Biochemist: The target is the probable chemoreceptor glutamine deamidase CheD from unclassified Spirochaetota: MAFELINVGIADYGVSRSPDILRTILGSCVGICIYDPQSKIGGLSHIMLPTSKREYVNIRKYADTAIPAMLLDMEKMGCSRNSLIAKITGGATMFKHTENSLMGDIGKNNITTVRKILTNLGIKIVAEDVGGDYGRTIDFYLETGEVKIKTIGKETKII

The starting nanobody, numbered sequentially along its chain, is: EVQLVESGGGVVQPGRSLRLSCAASGFTLDDYTMHWVRQAPGKGLEWIGNIIDPDYLNYNPSLKSLVTISRDDSTNTLYLQMNSLRAEDTAIYYCARDDGDFAYFLYLKLSAYWGKGTLVTVSS

In silico complex, binder last:
């Protein structure tokens, strides 16, 4: 039962298959977990912003370019587009003193845009753990499709 | 190798302005959220603000009128402009790279992705 733990950094995504685990750490950024239960292929995208206002940028940093690019890579591995489900997490407001700031708005804008993109692509969001005021470490288990969420001072949650 | 090198600190008189620099190497600034943080003598860490890209900047509300964060992507350098300096602005100033959990960063002592800091002393 050999697996790899694959760390997905900020403004990046990773794709793999069972039994690998995709990991990222989220504050105000959003993690998008897309999974094909039939082939057990999955992708984890760690986006920072909803859309780019500039040309020639890292396409993995933005929801509207990262999600389509990740889906293409998953399809190249053999997943079925019609089988895909999604789970999303993150989008926290990390500084209570900035609750009326653009940081809070950015988290909400990311979540709103990710929901819109996934809906437009016909990918059902089957679970969410978004918002709040705390950071999350997530492990996306490709063997099961489960997303384990660890937060300092809270019980581990599985979605 | 990831490195962050702050510079531009020193002794300044109250009411003056100062611009700090943070030269980054081993990664592209635009791929990360970058923060400025300071630590006054005997105090905890205080978040100053961040930059996600040129159109998305956030500031600590208590410091917003006194500071401006910017960067130059062609030189991979982050800047902190500070105006109307006061004695209470005396601190070591750090730039920090956010790998996705800035709240966890505030709980940890200096990590591998912090600069060494640059001391600003505001003194008559």
């Amino acid at each position: 039962m050999a697996f790899e733990l694959i760390n997905v950094g900020i403004a990046d995504y990773g794709v793999s298959r069972s039994p690998d685990i995709l990991r990222t750490i989220l504050g105000s950024c959003v993690g998008i977990c897309i999974y094909d239960p039939q082939s057990k292929i999955g992708g984890l995208s760690h986006i920072m912003l909803p859309t780019s206002k500039r040309e020639y940028v890292n396409i993995r940093k933005y929801a509207d370019t990262a999600i389509p690019a990740m889906l293409l890579d998953m399809e190249k591995m053999g997943c079925s587009r019609n089988s895909l489900i999604a789970k999303i997490t993150g989008g926290a407001t990390m500084f209570k003193h900035t609750e009326n700031s653009l940081m809070g708005d950015i988290g909400k804008n990311n979540i709103t845009t990710v929901r819109k993109i996934l809906t437009n692509l016909g990918i059902k969001i089957v679970a969410e753990d978004v918002g709040g005021d705390y950071g999350r470490t997530i492990d996306f288990y490709l063997e099961t499709g489960e997303v384990k969420i660890k937060t300092i001072g809270k019980e581990t949650k599985i979605i | 190798e990831v490195q962050l090198v702050e510079s531009g600190g020193g002794v300044v008189q109250p009411g003056r302005s100062l611009r700090l620099s943070c030269a980054a190497s081993g990664f592209t600034l635009d791929d990360y959220t970058m923060h400025w943080v300071r630590q006054a003598p005997g105090k905890g860490l205080e978040w100053i603000g961040n930059i996600i890209d040129p159109d998305y900047l956030n500031y600590n509300p208590s410091l917003k009128s006194l500071v401006t964060i910017s960067r130059d992507d062609s030189t991979n350098t982050l800047y902190l402009q500070m105006n109307s300096l006061r004695a209470e602005d005396t601190a070591i100033y750090y730039c920090a790279r956010d790998d996705g959990d800035f709240a966890y960063f505030l709980y940890l002592k200096l990590s591998a992705y912090w600069g060494k800091g640059t001391l600003v002393t505001v003194s008559s």

All structures and binding outcomes here are computed predictions, not measurements.

What comes of mutating the binder's glycine 100 to alanine and tyrosine 104 to aspartate?

Structural biologist: In CDR3, Gly100 makes a backbone hydrogen bond with target Gly27, and Tyr104 rests on target Ile152. Predicted affinity rises, and this mutant becomes the baseline. Ala100 grazes target Ile25, while Asp104 lies against target Phe95. Either mutation could be responsible.

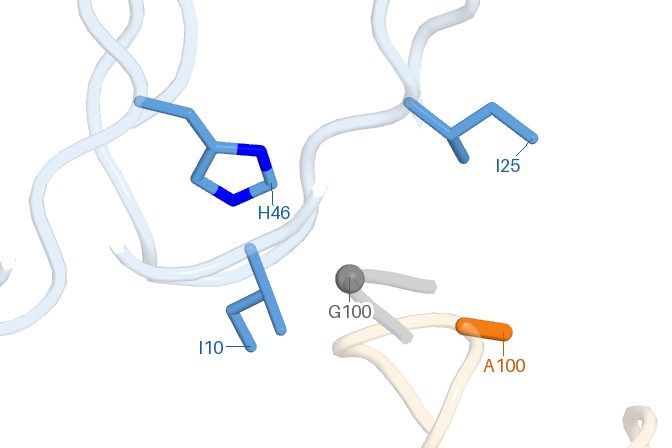
Glycine 100 to alanine near target Ile10, Ile25 and His46, with the old residue gray, the new orange and the target's blue. The close-ups each come from a single predicted structure, whose polar contacts are dashed; the description keeps to bonds found in a majority of the models.

Biochemist: What about leucine 57, aspartate 98 and tyrosine 107, each to phenylalanine?

Structural biologist: Leu57 in CDR2 brushes target Met103, and the two CDR3 residues have no steady partner. Predicted affinity falls, so the baseline stays. Phe107 reaches target Ile152, Phe57 skims target Ser101, and Phe98 finds no lasting contact. Binder Asp101 loses its packing against target Ile10 and Cys29, which may outweigh the gains.

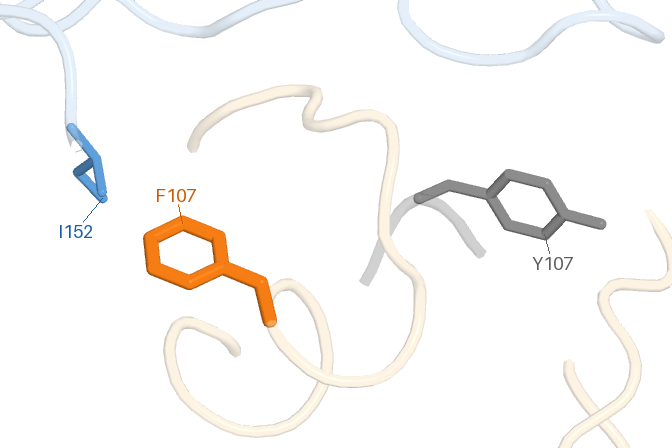
Tyrosine 107 to phenylalanine beside target Ile152, with the old binder overlaid on the new pose.

Biochemist: And threonine 33 to proline with aspartate 55 to threonine?

Structural biologist: Thr33 in CDR1 lightly touches target Met48, as Asp55 in CDR2 does target Lys53. This mutant is less likely to bind, by the model. Pro33 meets target Ile10 and Met48, and Thr55 meets target Leu102. However, binder Asp53 loses its hydrogen bond to target Tyr62, and binder Tyr56 leaves target Leu49, suggesting that CDR2 sits less well.

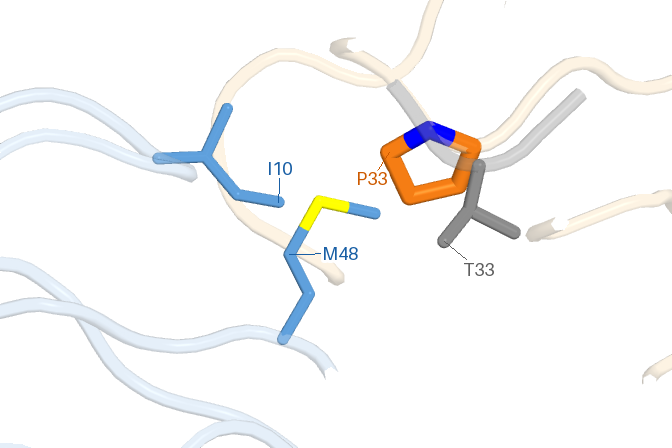
Threonine 33 to proline beside target Ile10 and Met48.

Biochemist: How about isoleucine 52 to aspartate and aspartate 104 to glutamine?

Structural biologist: Ile52 in CDR2 lies against target Leu49, with its backbone hydrogen-bonded to target Lys61, and Asp104 contacts target Phe95. Predicted affinity falls sharply. No reliable complex emerges, so there are no new contacts to read. Burying a charge beside a leucine is a plausible cost, though Gln104 may contribute.

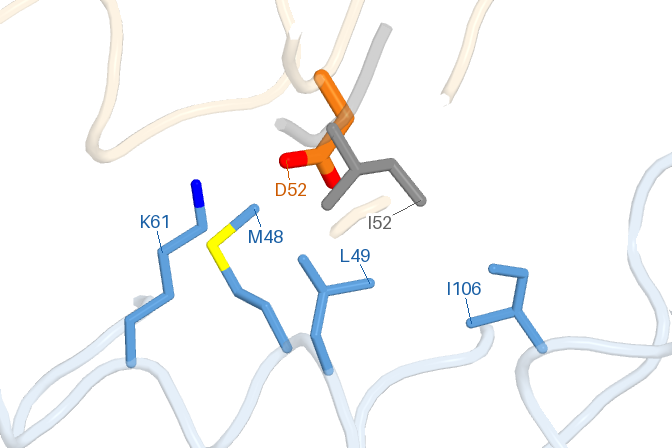
Isoleucine 52 to aspartate among target Met48, Leu49, Lys61 and Ile106.

Biochemist: Suppose aspartate 31 goes to serine and aspartate 104 to glycine?

Structural biologist: Asp31 in CDR1 hydrogen-bonds to the target's Asn58, and Asp104 still rests on target Phe95. By the model, the mutant is far less likely to bind, and its placement is uncertain. Serine may be too short to keep the bond, or glycine may loosen CDR3.

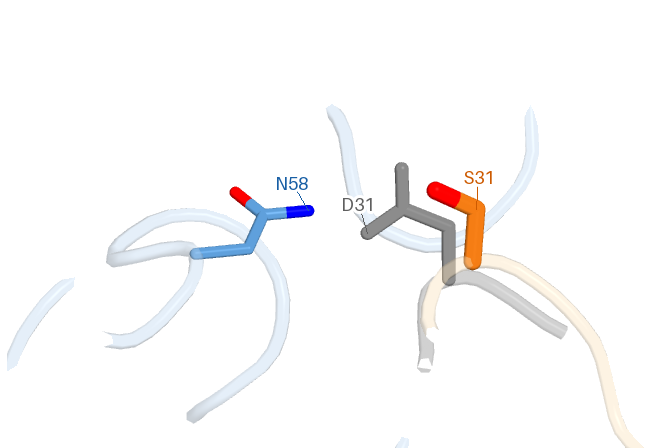
Aspartate 31 to serine beside target Asn58.

Biochemist: What do proline 54 to glutamine and aspartate 55 to phenylalanine do?

Structural biologist: Pro54 leans on target Arg54, and Asp55 just reaches target Lys53. Predicted affinity decreases. Gln54 keeps the arginine contact and Phe55 lies along the lysine, so contacts alone don't explain it. Perhaps CDR2 misses proline's rigidity, or a negative charge near two basic residues.

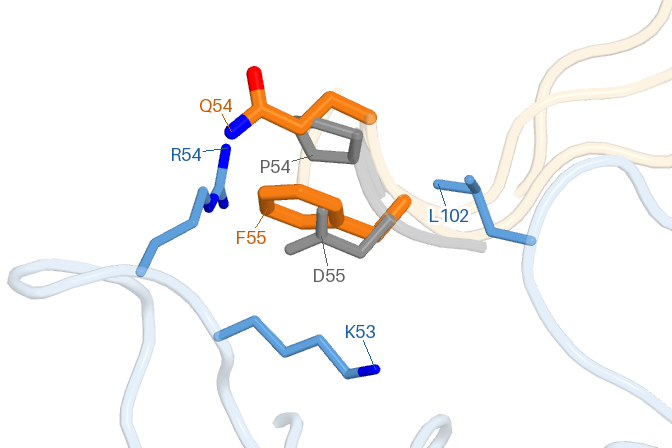
Proline 54 to glutamine and aspartate 55 to phenylalanine near target Lys53, Arg54 and Leu102.

Biochemist: And the binder's asparagine 58 to glutamine, with aspartate 101 to glycine?

Structural biologist: Asn58 in CDR2 grazes target Ser101 and Met103. Asp101 in CDR3 presses against target Ile10 and Cys29 and hydrogen-bonds to the backbone of target Gly27. Predicted affinity increases, and both mutations join the baseline. Gln58 settles against target Met103, while Gly101 only skims target Ile10 and Gly27 through Cys29. Glutamine's longer reach may help, as may removing a charge from an uncharged patch.

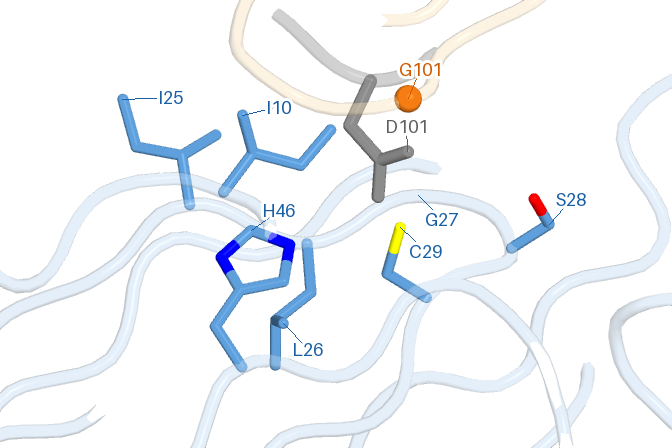
Aspartate 101 to glycine near target Ile10, Ile25 through Cys29, and His46.

Biochemist: What happens with threonine 33 to tryptophan and alanine 100 to phenylalanine?

Structural biologist: Thr33 has glancing contact with target Ile10 and Met48, and Ala100 now sits against target Ile25. Predicted affinity falls. Trp33 contacts target Ser28, Cys29 and Met48, while Phe100 keeps target Ile25 and bonds backbone to backbone with target Gly27. Those contacts show no obvious fault, but two large rings may crowd the site.

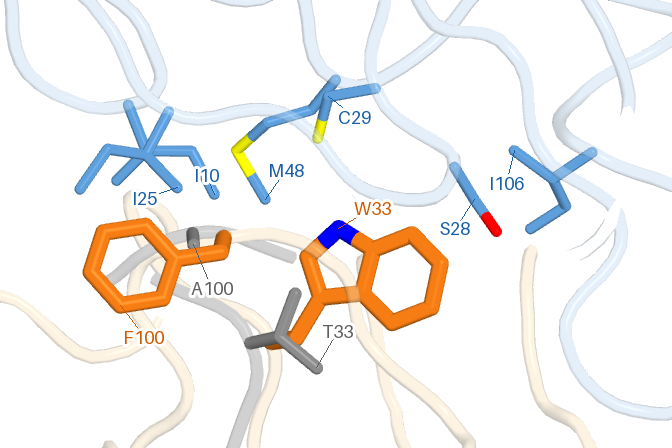
Threonine 33 to tryptophan and alanine 100 to phenylalanine near target Ile10, Ile25, Ser28, Cys29 and Met48.

Biochemist: How does aspartate 31 to methionine fare with glycine 101 to histidine?

Structural biologist: Asp31 holds its hydrogen bond to target Asn58, and Gly101 lies lightly against target Ile10 and Gly27 through Cys29. Predicted affinity decreases steeply, with no trustworthy pose. Methionine cannot replace that hydrogen bond and histidine may not fit, so either could be the cause.

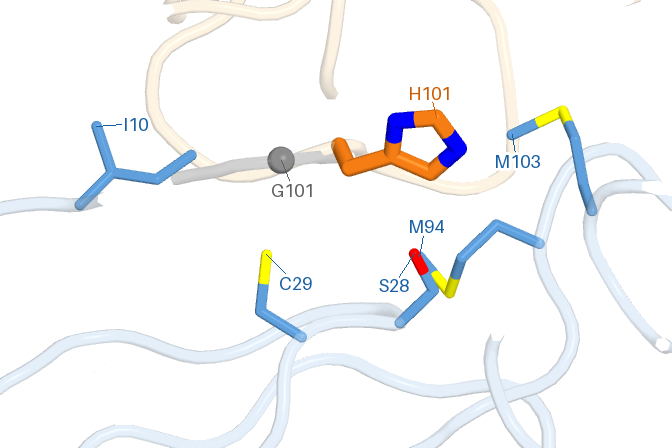
Glycine 101 to histidine among target Ile10, Ser28, Cys29, Met94 and Met103.

Biochemist: What about aspartate 31 to asparagine, alanine 103 to threonine and phenylalanine 105 to isoleucine?

Structural biologist: Asp31 bonds to target Asn58. In CDR3, Ala103 brushes target Met94 and Phe95, and Phe105 has no stable contact. Predicted affinity rises sharply, and all three enter the baseline.

Asn31 keeps the hydrogen bond. Thr103 pairs its backbone with that of target Phe95, bonds to the backbone of target Asp133, and nestles against that residue and target Tyr134. Ile105 grazes target Phe95, which binder His35 now contacts too, and binder Gln58 gains a bond to the backbone of target Met94. Threonine, offering both a hydroxyl and a methyl, seems suited to this mix of exposed backbone and aromatic surface, but its share cannot be separated from the others'.

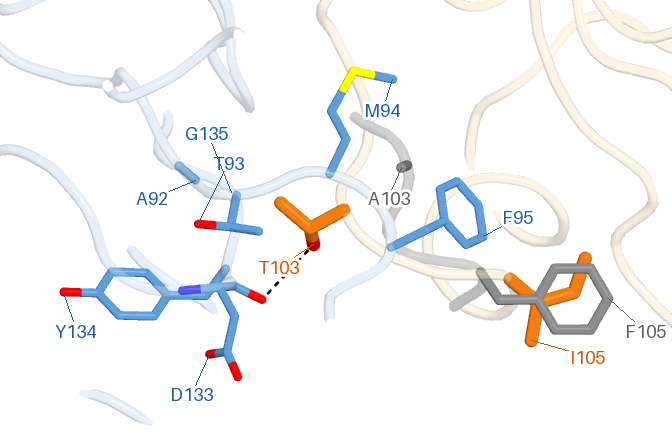
Alanine 103 to threonine and phenylalanine 105 to isoleucine near target Met94, Phe95, Asp133 and Tyr134, with the old binder overlaid on the new pose.

Biochemist: And aspartate 55 to tyrosine with glycine 101 to leucine?

Structural biologist: Both now hydrogen-bond through their backbones, Asp55 to target Ser101 and Gly101 to target Ser28. The mutant is much less likely to bind, by the model. Tyr55 lies against target Lys53 and Arg54, while Leu101 keeps its bond and presses on target Ser28 and Cys29. Binder His35 loses target Phe95, and binder Gln58 its bond to target Met94, so the added bulk may disturb the wider fit.

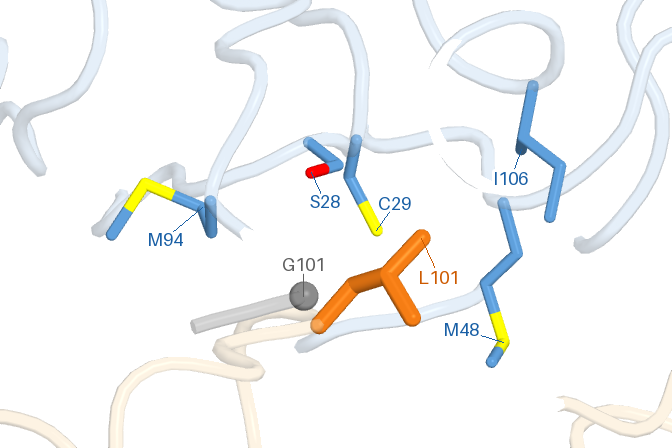
Glycine 101 to leucine among target Ser28, Cys29, Met48, Met94 and Ile106.

Biochemist: What follows from aspartate 30 to tyrosine, glutamine 58 to leucine and glycine 101 to lysine?

Structural biologist: Asp30 in CDR1 forms salt bridges with target Arg54 and Lys61. Gln58 hydrogen-bonds to the target's Thr98, Asn100 and Met94 backbone, and Gly101 to target Ser28. Predicted affinity falls a long way, and the model cannot place the binder with confidence. Giving up the salt bridges and glutamine's amide while adding a long, charged side chain at 101 probably costs too much.

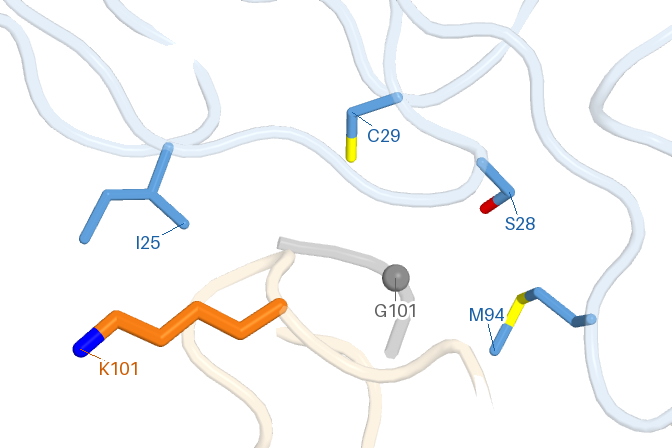
Glycine 101 to lysine near target Ile25, Ser28, Cys29 and Met94, with the mutant overlaid on the baseline's pose.

Biochemist: What if aspartate 30 to tyrosine comes with glycine 101 to serine?

Structural biologist: The same salt bridges and the backbone bond to target Ser28 are in play. Predicted affinity decreases, though less severely. Ser101 preserves the bond, and Tyr30 contacts target Val57, Asn58 and Lys61 and hydrogen-bonds to target Tyr62. These neutral contacts may not repay the lost charge pairing, although serine could also carry a cost.

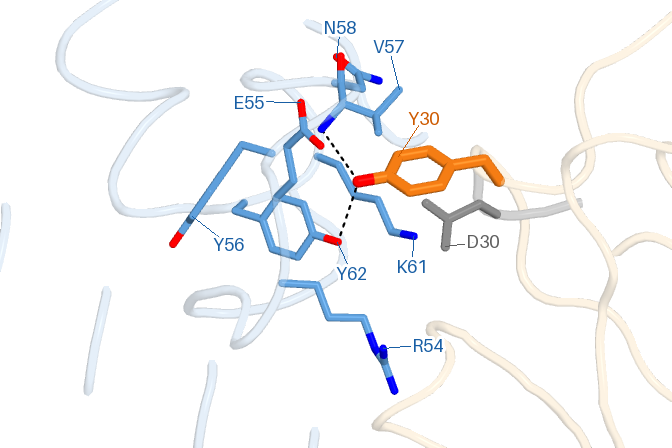
Aspartate 30 to tyrosine near target Arg54, Val57, Asn58, Lys61 and Tyr62.

Biochemist: How about proline 54 to glycine and isoleucine 105 to asparagine?

Structural biologist: Pro54 rests on target Arg54, and Ile105 just touches target Phe95. There is a large fall in predicted affinity. Neither replacement keeps a steady contact, binder Asp30 loses its bridge to target Arg54, and binder His35 leaves target Phe95. A floppier CDR2 and a polar residue near that aromatic ring are both plausible causes.

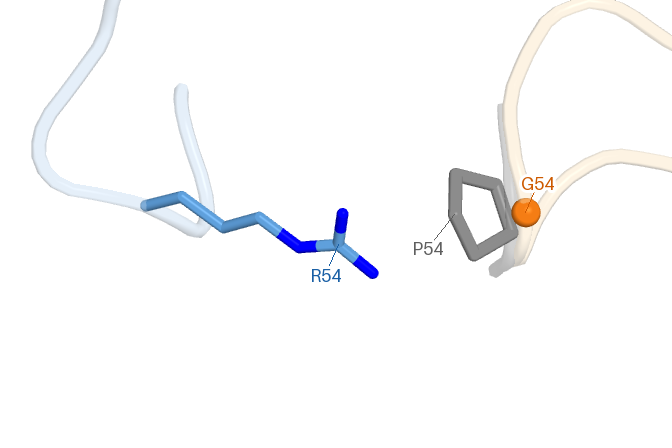
Proline 54 to glycine beside target Arg54.

Biochemist: And tyrosine 32 to leucine, glycine 101 to asparagine and isoleucine 105 to threonine?

Structural biologist: Tyr32 in CDR1 covers target Ile10, Gly101 bonds to target Ser28, and Ile105 skims target Phe95. The model makes this mutant far less likely to bind. Leu32 still meets target Ile10 and Asn101 adds a bond to target Ser28, but Thr105 has no steady partner. The binder shifts and its Asp30 loses its salt bridges, which likely outweighs any local gain.

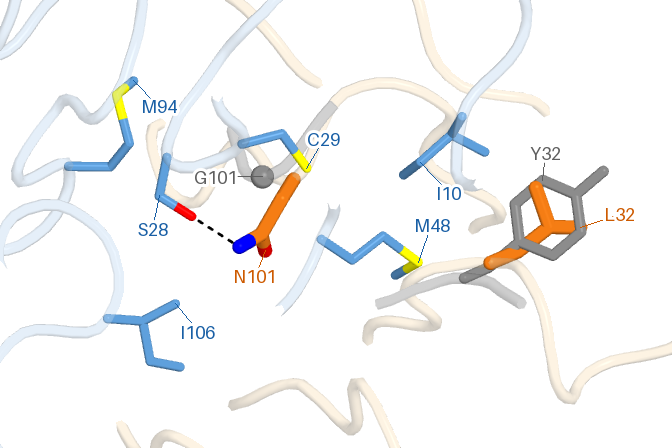
Tyrosine 32 to leucine and glycine 101 to asparagine near target Ile10, Ser28, Cys29 and Met48.

Biochemist: What do glutamine 58 to asparagine and alanine 100 to glycine do?

Structural biologist: Gln58 bonds to target Met94, Thr98 and Asn100. Ala100 fits against target Ile25 and Leu26 and makes backbone bonds with target Gly27 through Cys29. Restoring these starting residues makes predicted affinity fall. The binder's Asn58 only brushes target Asn100 and Met103, and Gly100 loses the packing and the bond to target Cys29. Both residues appear too small to keep those contacts.

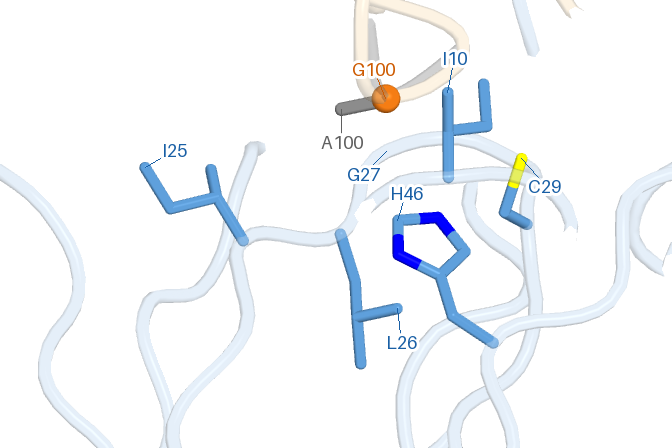
Alanine 100 to glycine near target Ile25, Leu26, Gly27 and Cys29.

Biochemist: Which design comes out best overall?

Structural biologist: The baseline carrying Asn31, Gln58, Ala100, Gly101, Thr103, Asp104 and Ile105. Its predicted affinity is far above the starting design's, and its interface is modelled with confidence. Its sequence is: EVQLVESGGGVVQPGRSLRLSCAASGFTLDNYTMHWVRQAPGKGLEWIGNIIDPDYLQYNPSLKSLVTISRDDSTNTLYLQMNSLRAEDTAIYYCARDDAGFTDILYLKLSAYWGKGTLVTVSS

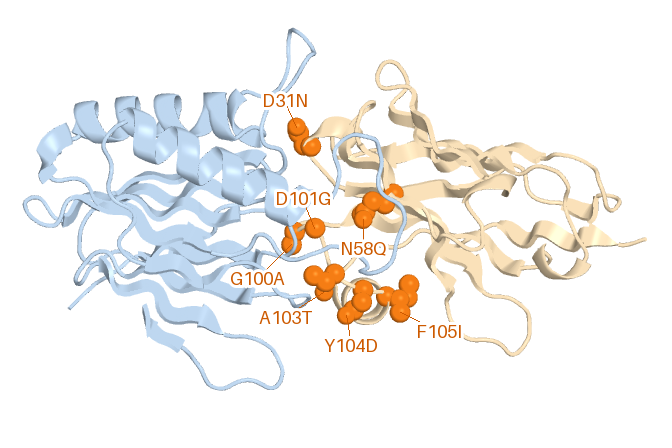
The whole final complex, with the target pale blue, the binder pale orange and side chains that differ from the start as orange spheres.

Biochemist: So what does this target want from a binder?

Structural biologist: The mutations all come in groups, so preferences at single positions are inferences. In CDR3, the predictions favor alanine at 100 and glycine at 101, small enough to bring the backbone alongside target Gly27 through Cys29. They also favor threonine at 103 by target Asp133 and Tyr134, with binder His35, Trp47 and Leu108 surrounding target Phe95 and a nonpolar Ile105 nearby.

In CDR1 and CDR2, they favor an acid at 30 for target Arg54 and Lys61, a hydrogen-bonding partner at 31 for target Asn58, a hydrophobic residue at 52 against target Leu49, proline at 54, and glutamine at 58 to reach the target's Met94 to Asn100 loop.

They disfavor adding a side chain at 101, large rings at 33 and 100, a buried charge at 52, and trading established salt bridges or hydrogen bonds for extra packing.